# Design review: a minibinder for a 2-hydroxyacid dehydrogenase domain protein

The target is a D-isomer specific 2-hydroxyacid dehydrogenase catalytic domain-containing protein from Bacteria candidate phyla.

Target sequence: MAKPSPKTQIKLKVRIPRIIMDIRDADPTLLEKLEPGLETLDARIKVIGEGAETLPHVFSLEEAMEEADIWVVFSNKRPKDLKDIVMAGIVPVMLEGLHPAAENYNPSEESGNAFLFPRLSVWYIYGSLVRAIENFGFTYDWKTLTEHGKELAV

Starting binder: MSIIEKAKKRAKRKLKEFEKSSSPSPKEAFRRIAIGLLLELREAFRKRRRNRGGGKPSEEAKKRDKEREEAYEEFAELFDKIEEKLEQ

In silico complex, binder last:
Amino acid sequence: MAKPSPKTQIKLKVRIPRIIMDIRDADPTLLEKLEPGLETLDARIKVIGEGAETLPHVFSLEEAMEEADIWVVFSNKRPKDLKDIVMAGIVPVMLEGLHPAAENYNPSEESGNAFLFPRLSVWYIYGSLVRAIENFGFTYDWKTLTEHGKELAV
Amino acid sequence: MSIIEKAKKRAKRKLKEFEKSSSPSPKEAFRRIAIGLLLELREAFRKRRRNRGGGKPSEEAKKRDKEREEAYEEFAELFDKIEEKLEQ
Repeated sequence: MAKPSPKTQIKLKVRIPRIIMDIRDADPTLLEKLEPGLETLDARIKVIGEGAETLPHVFSLEEAMEEADIWVVFSNKRPKDLKDIVMAGIVPVMLEGLHPAAENYNPSEESGNAFLFPRLSVWYIYGSLVRAIENFGFTYDWKTLTEHGKELAV
Repeated sequence: MSIIEKAKKRAKRKLKEFEKSSSPSPKEAFRRIAIGLLLELREAFRKRRRNRGGGKPSEEAKKRDKEREEAYEEFAELFDKIEEKLEQ
């Protein structure tokens, strides 16, 4: 019997989210300043874009989309591939206003399609990221988020 | 005392201590303090009983979600203001 990885030995373990830190078209120092705080997050993190070289990178958009549950946009510009990201069932964490249909997750109304931060600063990004990680464990609401995410594909 | 009130009180104390200190690298010193405060906030929320997960959040989990969002935004605003001051 092949030796399972630590994660496969616990068949009933809580899944941790796979996170893509998207620093394309962004100031990489936003992510670099955050790096000491990432060690405490219960998440698997990889980077797409130039910078933050101490973190693992993916170099192919296709590969990144296969590995992602959460996509954190560090830019004040909408990613050109946002459509593909949300159609793949990935939930964005991004600046308010990048897409007119973007709506912050609201569990009381069972609404929303993203986790939105109001300002492009490392501290606001961290708060929305933590919120996304904590809500990943509510699987019904997470599926609803991914379905509503298709609203961002237009 | 709520998690938010406890975290705010601790944060105010640490920020006063930072303002009184002399640091050769005040921007880096502040960043370390800020990260530490965020880690404390996360730990305080983690020590509350978690939902077992699964379907939908309970009413208590929804309240905790709102409290968390409010706390992080409040600290983010404070940290941004301090960083602006340090850049002058």

All structures and binding effects described here are predicted by computer, and none has been measured.

## E83L

E83L is predicted to diminish binding sharply compared with the starting design. In binder helix 3, E83 lies against target W123 and hydrogen-bonds to it. Leucine keeps the contact but cannot form the bond, which probably matters. The binder also repositions, and its R42 loses contacts with target T40 and L41.

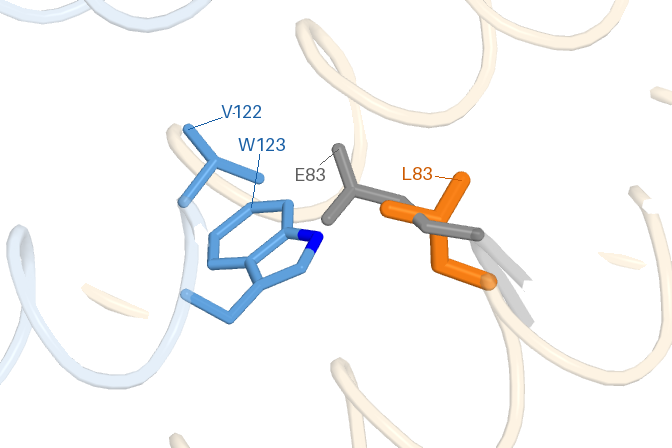
E83L beside target V122 and W123, with the old side chain gray, the new one orange and target residues blue. Dashes in these pictures mark polar contacts in a single prediction; only those that persist from model to model count as bonds in the text.

## L38I/R42V

This helix 2 pair is inferior to the start by the score. Isoleucine retains the contacts of L38 with target W123 and Y126. R42 hydrogen-bonds to the side chain and backbone of target T40 and touches L41 and V130, whereas the short, nonpolar valine reaches only V130. The lost bonds are a plausible cause, but the binder moves and neither edit is tested alone.

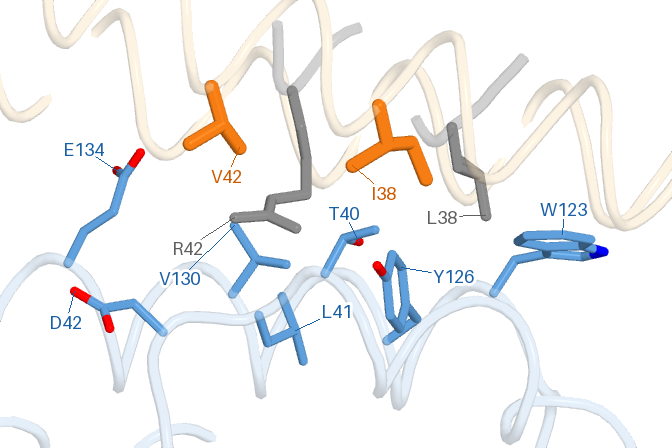
L38I/R42V with target T40, L41, D42, W123, Y126, V130 and E134.

## D65L/E83I

D65L/E83I is expected to hurt badly. In the starting helix 3, D65 forms a salt bridge with target R131 and a hydrogen bond with N135, while E83 bonds to target W123. Hydrocarbon side chains can supply none of these. The variant cannot be placed reliably on the target, so its new contacts are unknown.

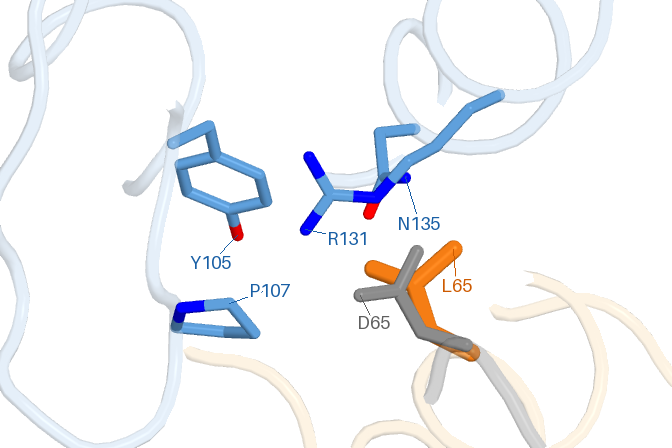
D65L overlaid on the earlier pose, near target Y105, P107, R131 and N135.

## A76L/E83Q

By the score, A76L/E83Q is far inferior to the start. Binder A76 sits against target W123 and Y124 from helix 3, and leucine extends that contact to G127. Glutamine at 83 touches W123 without the hydrogen bond, despite being polar and about the size of glutamate. The binder settles differently, and either crowding at 76 or the missing bond could be responsible.

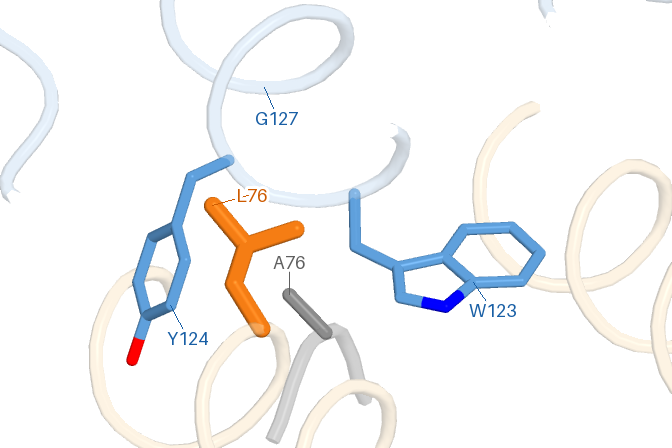
A76L against target W123, Y124 and G127.

## E83I

On its own, E83I is predicted to diminish binding greatly. Isoleucine, like leucine, touches target W123 without bonding to it, and binder R42 loses contacts with target T40. This edit is damaging even without D65L. Together, the variants at 83 suggest that covering the tryptophan is no substitute for a carboxylate that accepts its hydrogen bond.

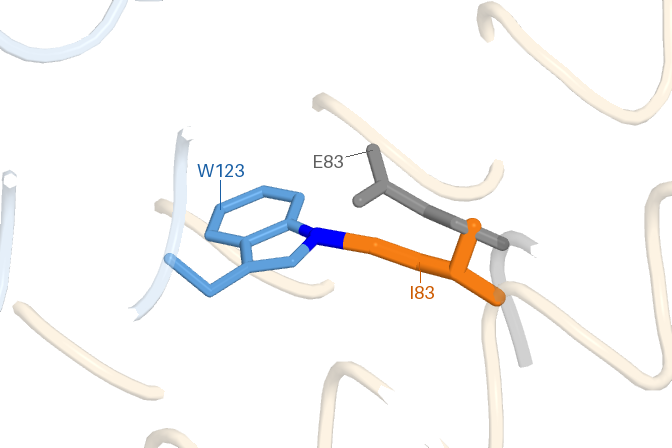
E83I next to target W123.

## A34E/E69F

A large loss of binding is predicted for A34E/E69F. A34, in binder helix 2, rests against target W123, and glutamate brings bulk and charge to that spot. E69, in helix 3, hydrogen-bonds to target N104 and pairs with R131, neither of which phenylalanine can do. No trustworthy binding arrangement emerges, and the two effects cannot be separated.

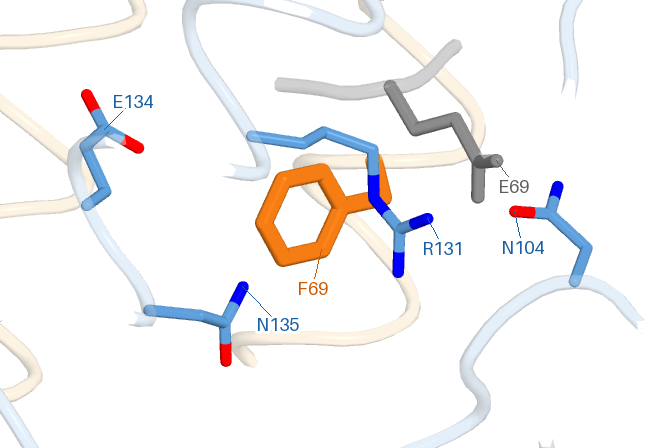
E69F near target N104, R131, E134 and N135.

## R68I/F79L

R68I/F79L is predicted to boost binding and replaces the start as the running best. In helix 3, R68 touches target E134, while isoleucine has no consistent partner. The smaller leucine at 79 preserves the contact of phenylalanine with target W123.

The binder shifts so that its R42 and R46 meet target E134 and its R49 hydrogen-bonds to N135, although R42 gives up contacts with T40 and L41. Removing R68 may free E134 for the helix 2 arginines, but the gain belongs to the pair. The variants that follow carry both edits.

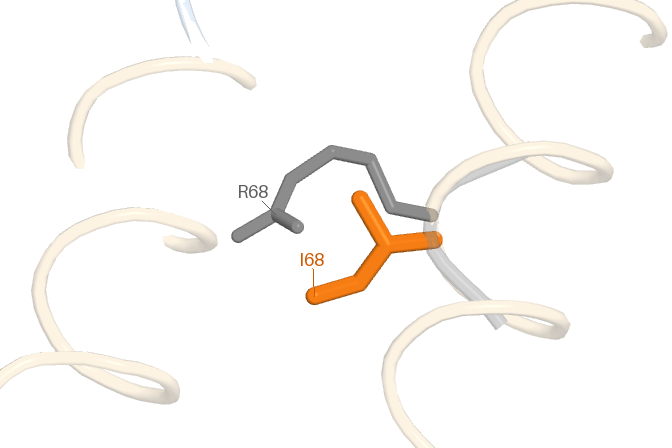
R68I, with no target residue near enough to be drawn.

## Y72T

Against the new running best, Y72T is expected to hurt severely. The ring of binder Y72 extends from helix 3 over target V130 and R131, while threonine touches only G127. Binder K66 and E69 also lose contacts with the target loop from Y105 to P107. A large side chain seems necessary to fill this space.

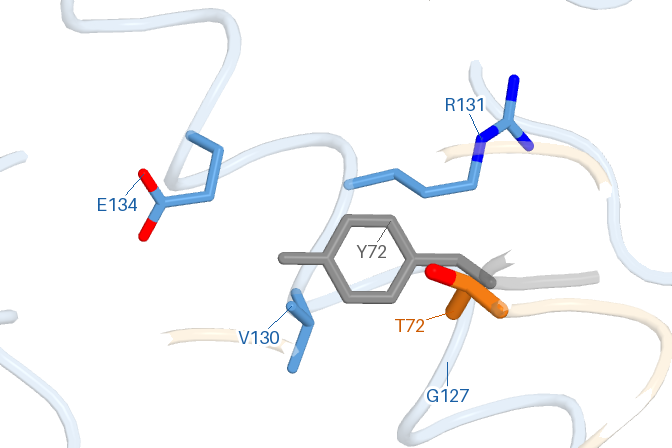
Y72T with target G127, V130, R131 and E134.

## A34E/L39F

This variant, with both edits in helix 2, is much inferior by the score. Glutamate at 34 exchanges alanine's contact with target W123 for contacts with Y126 and T40, including a hydrogen bond to T40. L39 touches target T40, but phenylalanine finds no lasting partner. Binder R31 also leaves target K33 and W123. The new bond apparently fails to offset the disturbed packing.

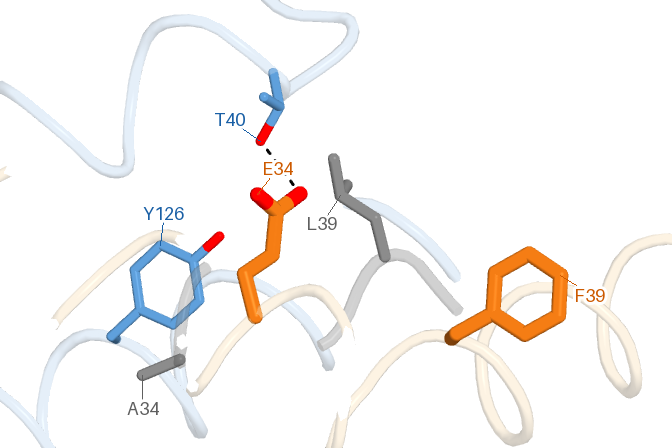
A34E/L39F beside target T40 and Y126.

## E69I

E69I is predicted to diminish binding substantially. In the running best, binder E69 forms a salt bridge with target R131, hydrogen-bonds to N135 and touches Y105 and P107. Isoleucine retains only a nonpolar contact with R131, and the binder moves, drawing its R42 and R46 away from target E134. Consistent with the variant containing E69F, this site appears to need an acid.

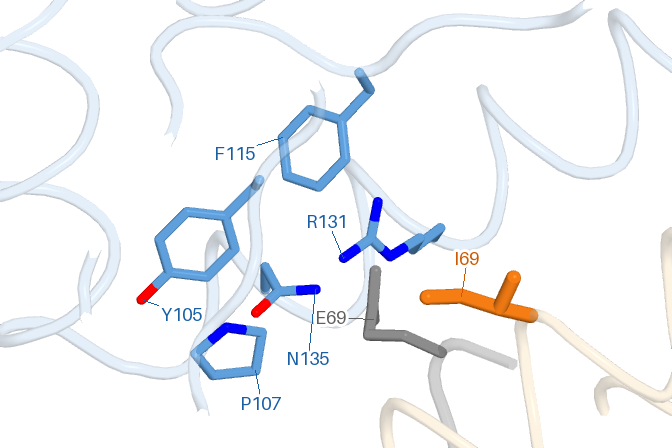
E69I among target Y105, P107, F115, R131 and N135.

## L39H/G53M

The score rates L39H/G53M far inferior to the running best. Histidine turns the nonpolar contact of binder L39 with target T40 into a hydrogen bond. In the binder loop, G53 grazes target F138, whereas methionine reaches target K13. Meanwhile, binder R46 and R49 lose their bonds to target E134 and N135, although R49 now pairs with E134. Losing glycine's flexibility may contribute, but neither edit is isolated.

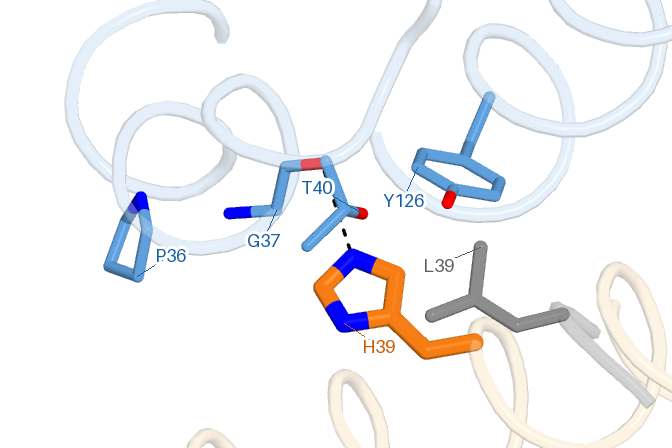
L39H with target P36, G37, T40 and Y126.

## E73T/E77D

Shortening these helix 3 side chains through E73T/E77D is expected to hurt considerably. E73 hydrogen-bonds to target N104 and forms a salt bridge with R131, while threonine holds no stable contact. Aspartate at 77 hydrogen-bonds to target Y124, which glutamate only touches. The binder is displaced, and the lost pairing with R131 is a likely, though unproven, cause.

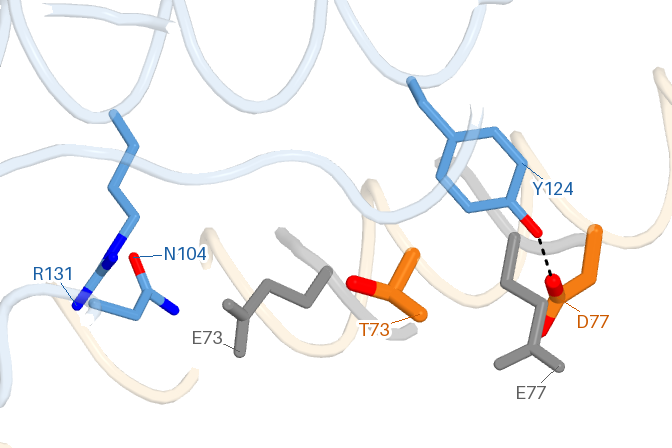
E73T/E77D near target N104, Y124 and R131.

## R46S/E77K

R46S/E77K is markedly inferior by the score. From binder helix 2, R46 forms salt bridges with target D42 and E134, but the short, neutral serine only brushes E134. Lysine at 77 reverses the charge and nearly loses contact with target Y124. Both edits thin the interface, so either could contribute.

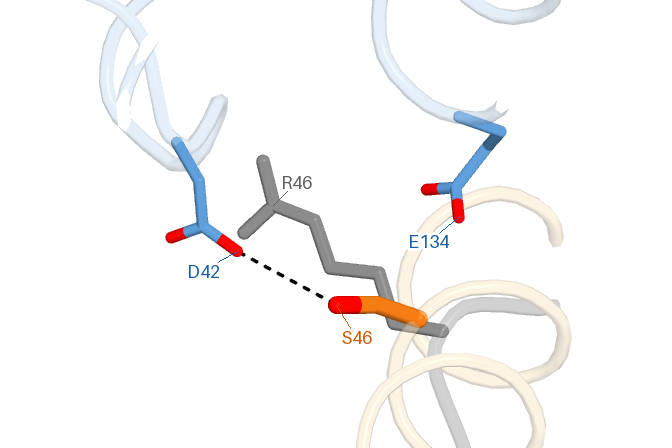
R46S facing target D42 and E134.

## K66R

Although it preserves the charge, K66R is predicted to diminish binding strongly. Binder K66, in helix 3, lies along target loop residues N106, P107 and S108, and arginine keeps only S108. Binder E69 and E77 also lose contact with target Y105 and Y124, respectively. The broader tip of arginine may fit this loop poorly.

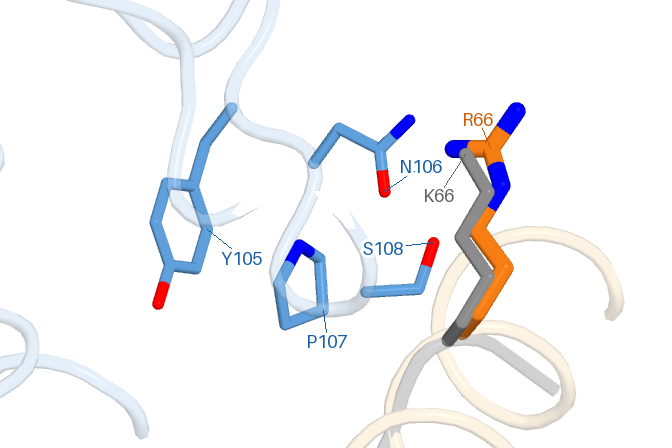
K66R alongside target Y105, N106, P107 and S108.

## R46E

R46E is expected to hurt a great deal. The binder's salt bridges to target D42 and E134 disappear, and the new negative charge sits near D42, where it should be repelled. This single edit supports a need for positive charge at 46 and fits the result of R46S/E77K.

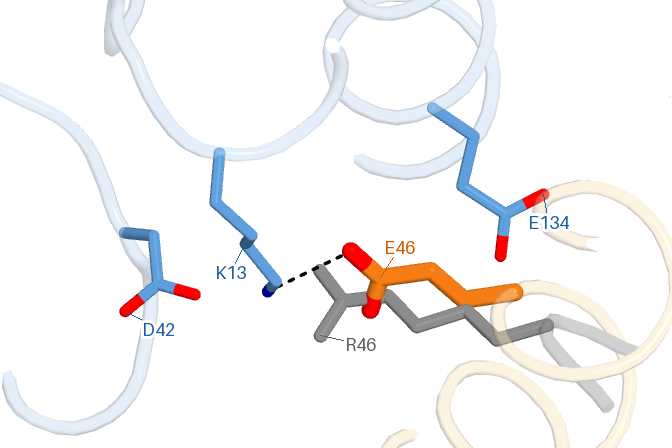
R46E with target K13, D42 and E134.

## I35Y/L79Q

I35Y/L79Q proves far inferior by the score. I35, in binder helix 2, touches target G37, W123 and Y126. Tyrosine keeps these, adds L34, P36 and V122, and hydrogen-bonds to the target backbone at K33. Glutamine at 79 still meets W123.

The wider contact does not explain the loss. A polar amide may suit the tryptophan less than leucine does, or the tyrosine may unsettle the fit, since binder K66 and E69 lose contacts with the target loop.

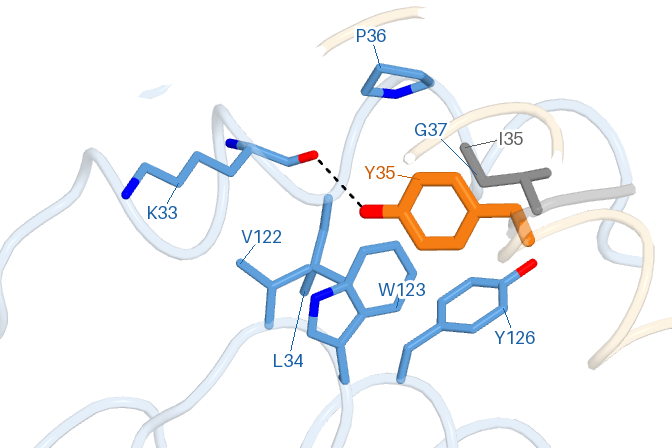
I35Y among target K33, L34, P36, G37, V122, W123 and Y126.

## D80K

For D80K, binding is predicted to diminish steeply. D80, in binder helix 3, forms a salt bridge with target R119, hydrogen-bonds to S121 and touches Y124. Lysine contacts only R119, setting one positive side chain against another. The lost bonds and the charge reversal probably account for the drop.

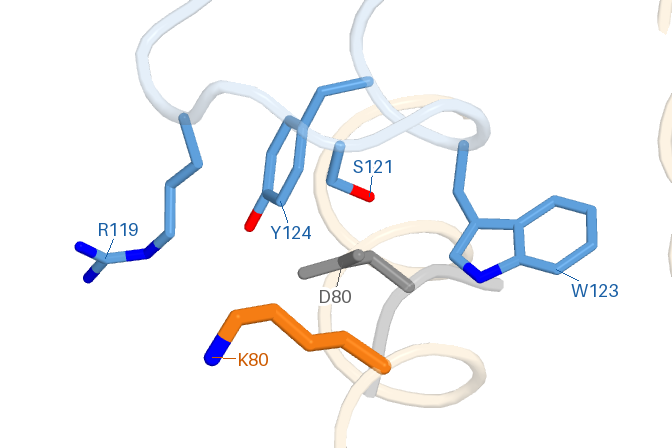
D80K near target R119, S121, W123 and Y124.

## K66Q

K66Q is superior by the score and becomes the running best. Glutamine touches the same target residues as binder K66, namely N106, P107 and S108, so the contacts do not explain the gain. Given the result with arginine, a compact, neutral amide may suit this loop better than a long, positive side chain.

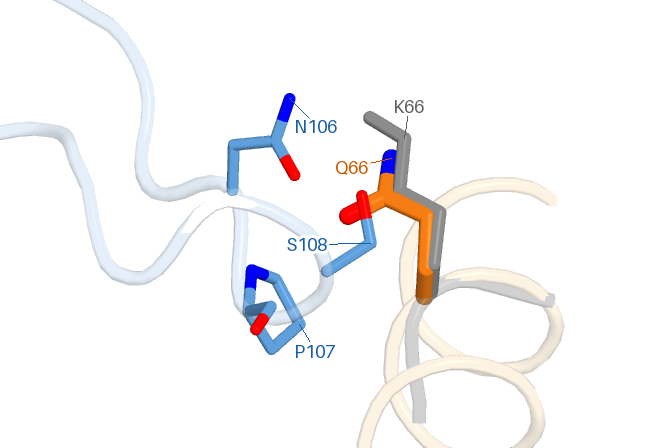
K66Q alongside target N106, P107 and S108.

## The final design

The best design overall is K66Q/R68I/F79L. It is far superior to the start by the score, and its interface is predicted with confidence.

Final binder: MSIIEKAKKRAKRKLKEFEKSSSPSPKEAFRRIAIGLLLELREAFRKRRRNRGGGKPSEEAKKRDQEIEEAYEEFAELLDKIEEKLEQ

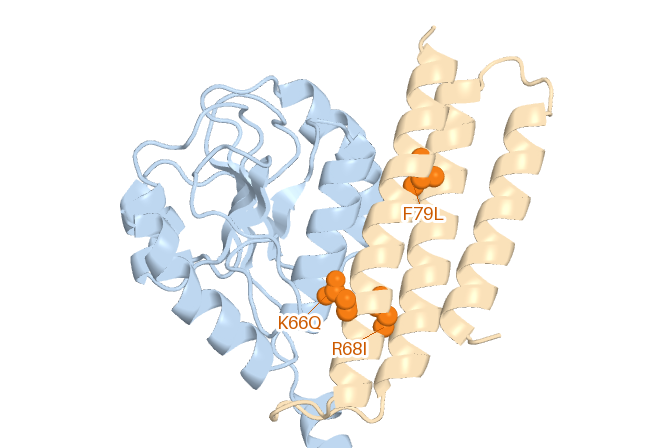
The final complex, with the target pale blue, the binder pale orange and the side chains changed from the start as orange spheres.

## What the target wants

The predictions favor acids along binder helix 3. Single edits support E69 against target R131 and N135, D80 against R119 and S121, and E83 against W123. E73 also pairs with target R131, though its evidence comes from a double edit. On helix 2, they favor a positive side chain at 46, facing target D42 and E134. Binder R42 and R49 add hydrogen bonds to target T40 and N135.

For packing, the predictions favor a large side chain such as Y72 over target V130 and R131, and glutamine at 66 along the loop from N106 to S108. The best design keeps compact nonpolar residues at binder positions 34, 35, 38, 39, 76 and 79, around target T40 and the aromatic patch of W123, Y124 and Y126, although none is edited alone. I68 and L79 are supported only as a pair.

The predictions argue against hydrophobic replacements at 69 or 83, charge reversals at 46 or 80, a small residue at 72 and arginine at 66. Extra contact is a poor guide here, since several variants gain a hydrogen bond or touch more of the target and are still expected to bind much less well.